The starting design is a 66-residue helical minibinder lying across a largely helical face of its target, an M4 family metallopeptidase from Listeria seeligeri, possibly just one domain of it. All structures and binding effects described here are predicted by a model, and none is an experimental finding.

Target sequence: GEVYDYYKNIHQQESLDGRGGDINSFVNYGVDCNNAYWDGEVIIFGDGDKKNYKPFSGAKDIVAHELTHAVIQYSAKLDYQGQSGALNESFADIFGYFIAPNNWLIGEDVCIRGVKDEMVRSIKEPDKYNQAAHMDEYASLSITEDDDWGGIHYNSGIPNKAAYNTIVKIGKKKAERVYFRALFYYLTSQSQFIDAKNALHQAAKDLYGEEVAGKIAEAWLD

Starting binder: QSFEELFEELMGYPSEDLRDFIKWLKEIAPEMGIPSEYAGLTEEDLKNMSKEELIQVIFDLLQALQ

The predicted pose of the binder on its target:
């Protein structure tokens, strides 16, 4: 809609300018730019308010997050709603960590303090960053844009927490291969959290045997 | 997502990040799933590519792994 078209226009201007920073990262961080534009250096909101944002070059985890949506379209094609949508978002965050393993936070480097704290996600501690960390916290919201297609950015904390537990138990090198295999060979467009647990278990068994697969099951019990 | 939609999205990202993504994808993907023309790509090869060429590599890799 309008927001997408606005960010696309800003994006093309900055790309032609060659100055760095990706306007797409503002969309990913949830910054409201309905009345905003890029003047070549700063974002100007419709009332003339200027915000100094860091260049996007330090937001590699966010770029990897968005690139992973492309990977998903060439593999499981997880629907962007409900549990499947939460998995879609979770894989994007997790692959962001795999590609840029600086810390367990996604999106911390871009926005001014305050706004950033509300938009930042944590794979390790999603419940400290306004996300669910356990099924008891699952938000049963409508499948509408106003309700974030079933709360997919909130509910993605649940599989994110399981991914944190997995990475701690089996290490990053094994985890990224297990997750990649599950995404390409076992998950489908309507996969739910239980399907993801089973897919990751099977992928781990295929690659590393029963012991590693058992650790996946343990990671997903929380 | 059409090729044109994905292309426009990827054009907005720094070339360094596209190169890092290609390197990561080649590292984690099954060896038999990587097209032979890309199996030998070096970091120097990637640095000499335009953004449009990097995006084409990403498409070719994703299509081959599909």

The binder's second helix lays F21, W24, L25 and I28 on a hydrophobic surface formed by target L67, V71, F95, F98, I99 and F180, while its D20 makes a salt bridge with target K60. The first helix and the loop after it, including Y13, follow the target helix bearing V63, E66 and A70. The binder's C-terminal end reaches target Y74 and F184. Each round makes substitutions in the template, the best design so far, and is judged against it.

Round 1 combines E9→K and I28→S, and the modelled interface deteriorates. In the template, E9 sits near the like charge of target E66, and I28 rests on target E176 and F180. The variant has no reliable pose, so its contacts cannot be read. Lysine should ease the repulsion, but serine gives up hydrophobic bulk, plausibly the greater cost.

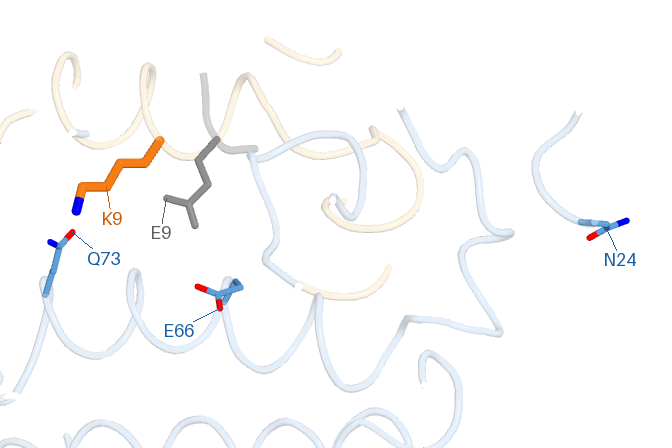
E9→K beside target N24, E66 and Q73, with the old side chain gray, the new one orange and target residues blue, as in every close-up. Only one of the repeated predictions is pictured each time, with dashes for its possible hydrogen bonds; the text goes by what most predictions agree on, which may be fewer bonds.

Round 2 makes D17→I and F59→V, and predicted binding is stronger. D17 touches only target V63, whereas isoleucine reaches K60, V63 and A64, a mostly nonpolar patch that should suit it better than a carboxylate. F59 merely grazes target Y74, and valine makes no lasting contact. The binder also shifts, bringing its L6 onto target Y74 and taking its L18 off target L67. Position 17 is the likelier source of the gain, though it is not isolated. Both substitutions enter the template.

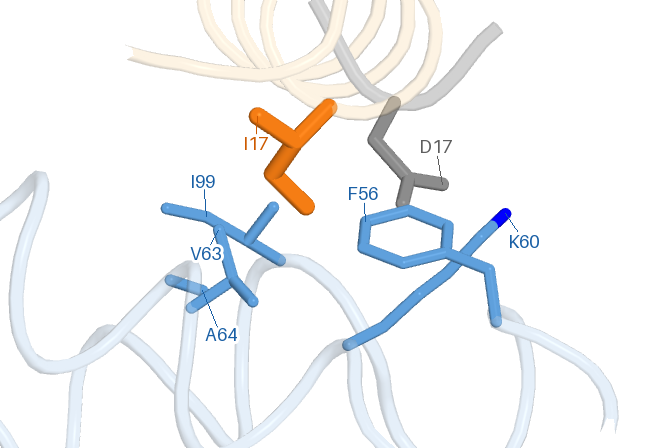
D17→I among target F56, K60, V63, A64 and I99.

With Y13→F and L62→I, round 3 is far superior by the score. Y13 lies against target V63, E66 and L67 and hydrogen-bonds to the backbone there. Phenylalanine gives up that bonding, keeps the packing and adds target F26, so a plain ring may settle better here than one with a hydroxyl to bury. I62 only brushes target Y74 and F184, which leucine contacts more fully, while binder M32 gains target R181. The pair is carried forward.

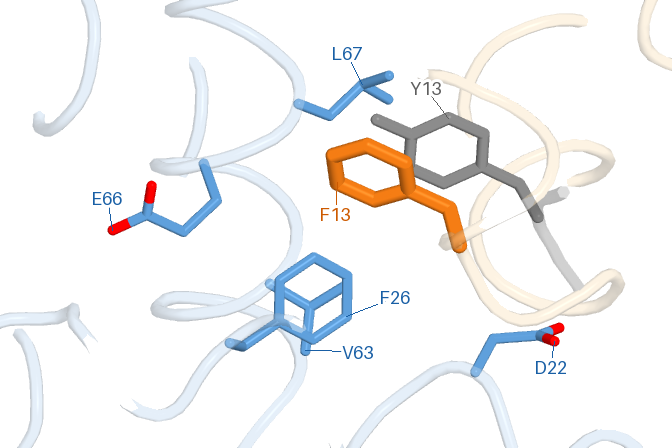
Y13→F with target F26, V63, E66 and L67.

Round 4 restores two starting residues, F13→Y and I17→D, and is computed to be strongly unfavorable. No dependable pose remains. Both substitutions put polar groups back beside target V63, where the template has nonpolar packing. The starting design docks with these same residues, however, so their effect evidently depends on the rest of the binder.

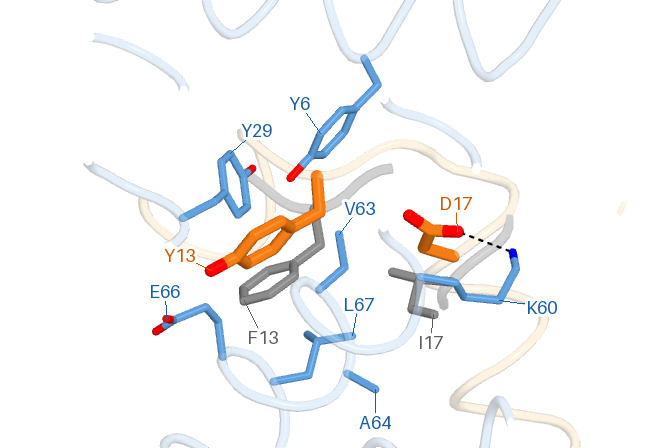
F13→Y and I17→D near target K60, V63, A64, E66 and L67.

In round 5, Q1→M, L6→F, G12→N and F21→V leave predicted binding about the same. M1 trades a hydrogen bond to target Y74 for a backbone one with Q73. F6 extends leucine's contact with target Y74 to A70 and V71, and N12 has no steady partner, where glycine skims the surface. V21 keeps target L67 and I99 but no longer reaches V71. Gains and losses may cancel, and the template stays.

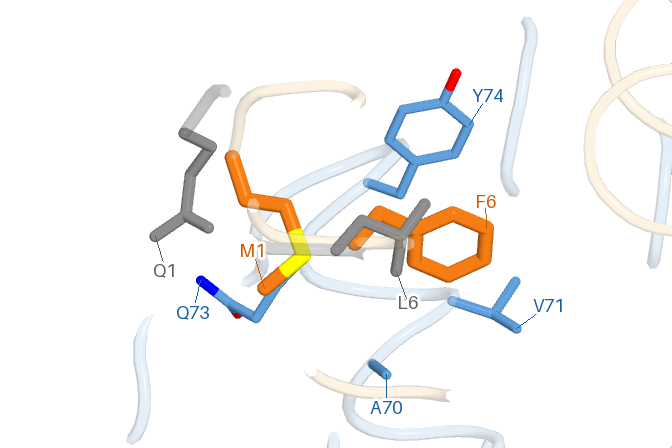
Q1→M and L6→F along target A70, V71, Q73 and Y74.

Round 6, E31→D with Q66→M, is inferior by the score. The shorter aspartate loses glutamate's salt bridge with target R177 and only grazes L207. Methionine rests on target Y74 but cannot reproduce the glutamine side chain's hydrogen bonding, and the bond to that residue's backbone goes. Either polar loss could contribute.

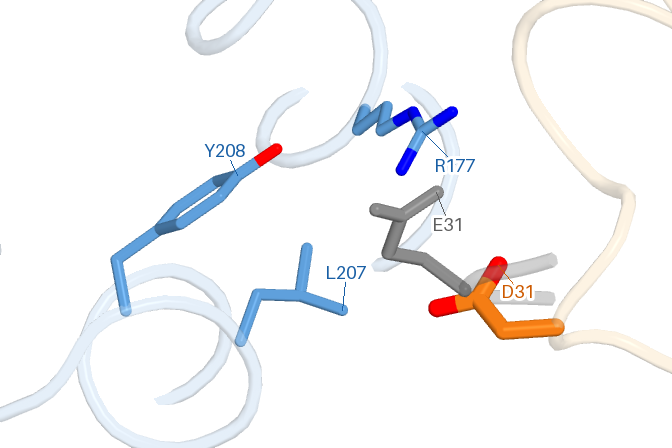
E31→D near target R177, L207 and Y208.

E5→K and E16→L follow in round 7, and predicted binding is weaker. Position 5 hardly meets target Y74 with either charge. E16 both lies against target F56 and pairs with K60, whereas leucine retains only F56. The missing salt bridge is the most direct explanation, although binder E31 and M32 also lose target R177 and R181.

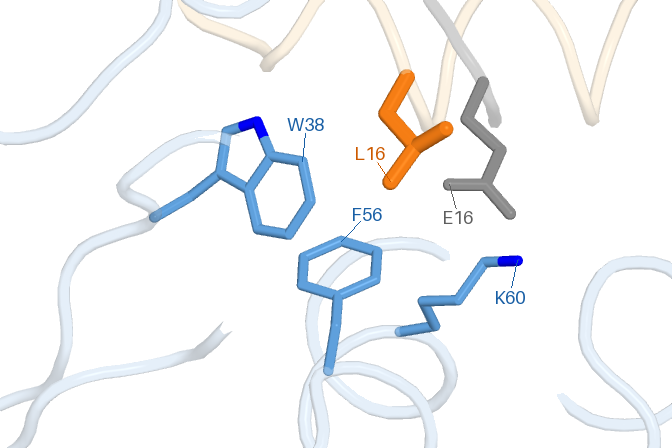
E16→L beside target W38, F56 and K60.

Round 8 introduces I17→M and F21→Q, and the modelled interface deteriorates sharply. Methionine keeps isoleucine's partners and adds target F56 and L67. Glutamine holds on to target L67 but loses V71 and I99, and it places an amide in a hydrophobic hollow. Since the smaller valine is tolerated in round 5, polarity at position 21 is the more probable problem.

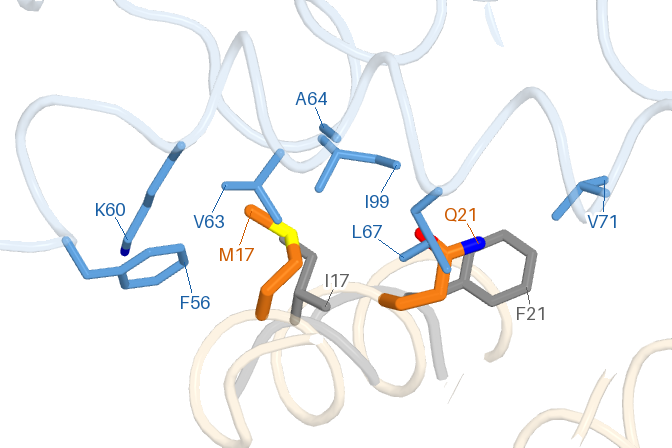
I17→M and F21→Q against target F56, K60, V63, L67, V71 and I99.

For I17→D and E27→I in round 9, predicted binding is much weaker. The model cannot place this variant with confidence. In the template, I17 covers target K60, V63 and A64, while E27 pairs with target K173 despite the nearby negative E176. That salt bridge is impossible for isoleucine, but the aspartate shared with round 4 casts more suspicion on position 17.

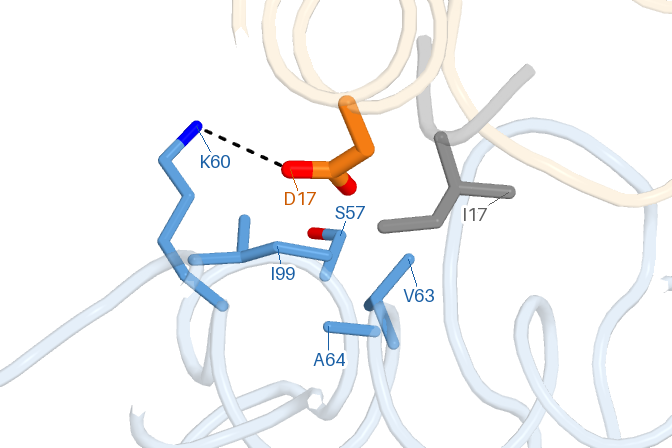
I17→D with target S57, K60, V63, A64 and I99.

Round 10 brings F3→D, L6→F, G12→N and Q66→R, and the modelled interface improves. Like phenylalanine, D3 lies against target Y74, but it also hydrogen-bonds to it. F6 again spreads over target A70, V71 and Y74, and N12 again finds no lasting contact. R66 preserves glutamine's bond to the Y74 backbone, lays its long side chain on target F184 and bonds through its own backbone to Y185. Binder I62 sits more firmly on Y74 and F184, though E31 leaves target R177. F6 and N12 bring no net gain in round 5, so D3 and R66 may matter, or V21 may have masked a benefit there. All four join the template.

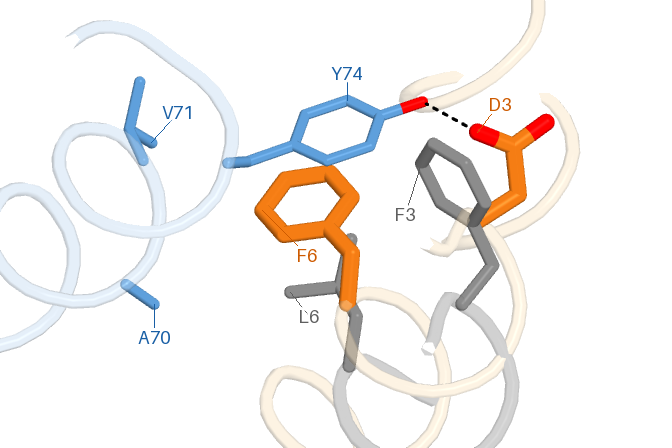
L6→F and F3→D beside target A70, V71 and Y74.

I28→L and E31→D, in round 11, are computed to be roughly neutral. Leucine keeps isoleucine's hold on target E176 and F180 and adds packing with R177, while binder L25 slips off F180. Position 31 now has no steady partner as either acid, which may be why shortening it carries no evident cost this time. The template is unchanged.

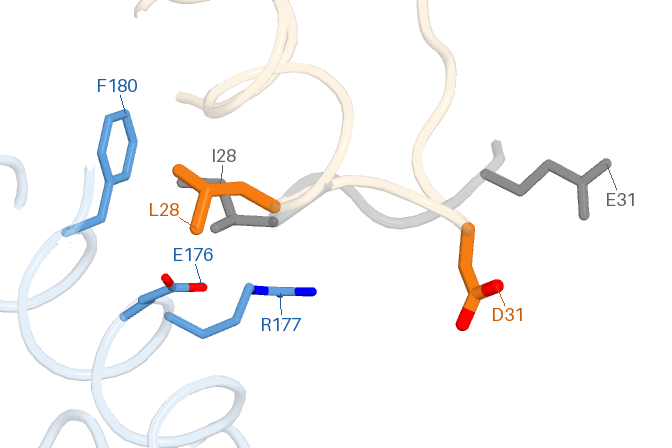
I28→L and E31→D near target E176, R177 and F180.

Round 12 makes Q1→S, N12→D, P14→V and E27→L, and is far inferior by the score. The binder takes a different pose. Positions 1 and 12 have little contact before or after, and L27 only skims target E176 and R177, where glutamate faces a like charge. The clearest loss is P14, which nestles against target W38, F56 and V63, while valine has no stable contact. Proline's rigid ring may also shape the loop, but its role is not tested alone.

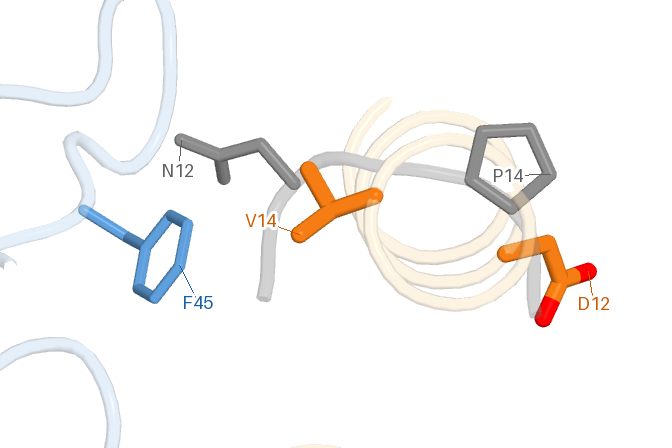
P14→V and N12→D with target F45, the old binder laid onto the new pose.

In round 13, D20→A and V59→T produce no appreciable change by the score. Alanine gives up the salt bridge with target K60 and just brushes I99. Position 59 stays on the fringe of target Y74 as either residue. The D20 bridge thus looks dispensable, perhaps because binder E16 also pairs with K60. Neither substitution is kept.

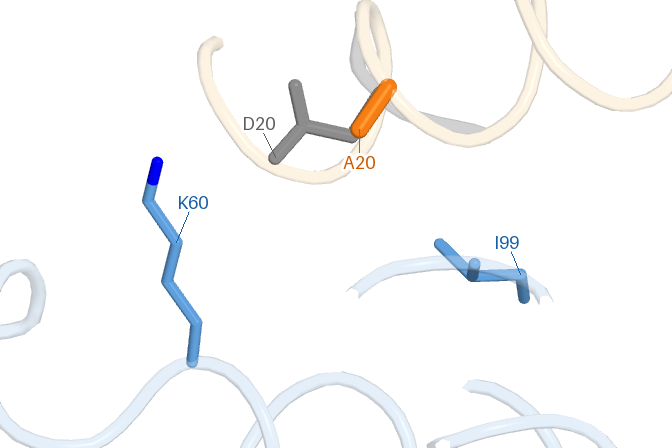
D20→A near target K60 and I99.

The F13→M and F21→W pair of round 14 is computed to be unfavorable. Methionine meets target E66 and L67 just as phenylalanine does, and tryptophan adds target T68 and F95 to the existing L67, V71 and I99. These contacts do not explain the result. A flexible chain at 13 or crowding at 21 might.

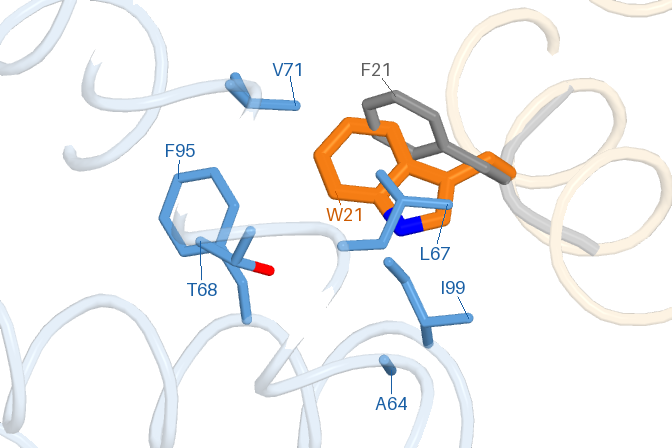
F21→W among target L67, T68, V71, F95 and I99.

With N12→V and F13→V in round 15, predicted binding is weaker. V12 makes only a glancing contact with target D22, where asparagine has none. V13 barely reaches target V63 and L67, whereas phenylalanine lies on E66 and L67. Valine is hydrophobic but probably too short for this position.

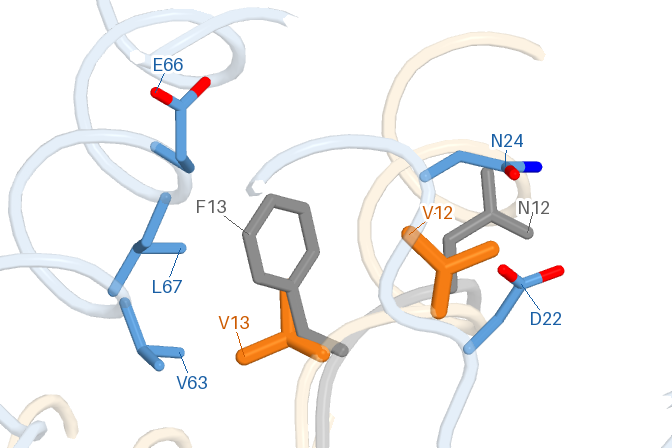
F13→V and N12→V near target D22, V63, E66 and L67.

Round 16 pairs F13→N with R66→V, and the modelled interface deteriorates greatly. There is no trustworthy pose to inspect. Asparagine replaces the ring on target E66 and L67 with a small polar group, and valine lacks both arginine's reach toward target F184 and its side-chain hydrogen bonding. Two separate anchors are likely weakened at once.

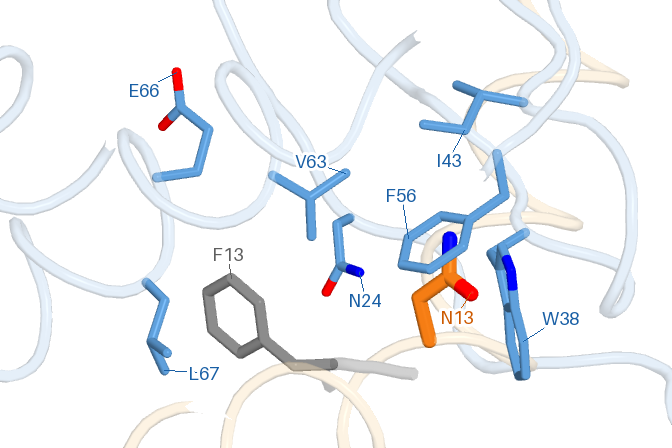
F13→N near target V63, E66 and L67, with the variant laid onto the earlier design's pose.

Round 17 combines D3→A, F13→W, D20→A and R66→L, and predicted binding is much weaker. A3 still touches target Y74 and L66 still lies on target F184, but the hydrogen bonds from both positions to Y74 disappear. W13 keeps target E66 and L67 and adds V63, while binder P14 loses target F56 and binder E16 loses its packing on K60, suggesting that the larger ring displaces the loop. A20 again drops its salt bridge, a loss tolerated in round 13.

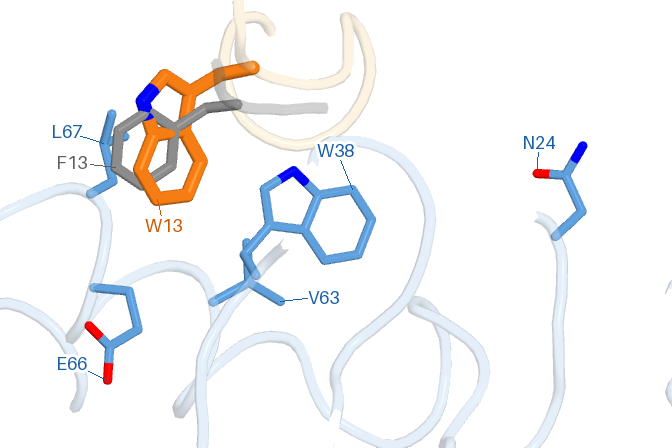
F13→W with target W38, V63, E66 and L67.

The best design overall is that of round 10, far superior to the start by the score and with a confidently predicted interface. It carries F3→D, L6→F, G12→N, Y13→F, D17→I, F59→V, L62→I and Q66→R.

Final binder: QSDEEFFEELMNFPSEILRDFIKWLKEIAPEMGIPSEYAGLTEEDLKNMSKEELIQVIVDLIQALR

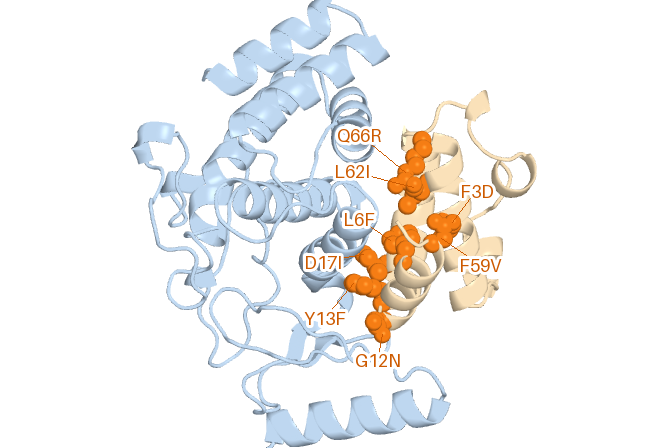
The final complex, with the target pale blue, the binder pale orange and side chains that differ from the start as orange spheres.

Bearing in mind that no substitution is tested alone, the predictions favor a hydrophobic core of well-fitted side chains. That means phenylalanine at binder position 13 against target E66 and L67, proline at 14 by W38 and F56, isoleucine at 17 over V63 and A64, and a nonpolar residue at 21, with phenylalanine covering L67, V71 and I99. Binder W24, never varied, spans target F95, F98, I99 and F180, and either isoleucine or leucine serves at 28 against F180.

At the edges, the predictions favor a glutamate at binder position 16 for target K60, and both packing and hydrogen bonding around target Y74, supplied by binder D3, F6, I62, Q63 and R66. Binder positions 12, 20 and 59 appear more forgiving. They disfavor designs with polar residues at 13, 17, 21 or 28, a smaller or larger replacement for F13, tryptophan at 21, or a purely nonpolar side chain at 66. Extra contacts alone do not ensure stronger predicted binding.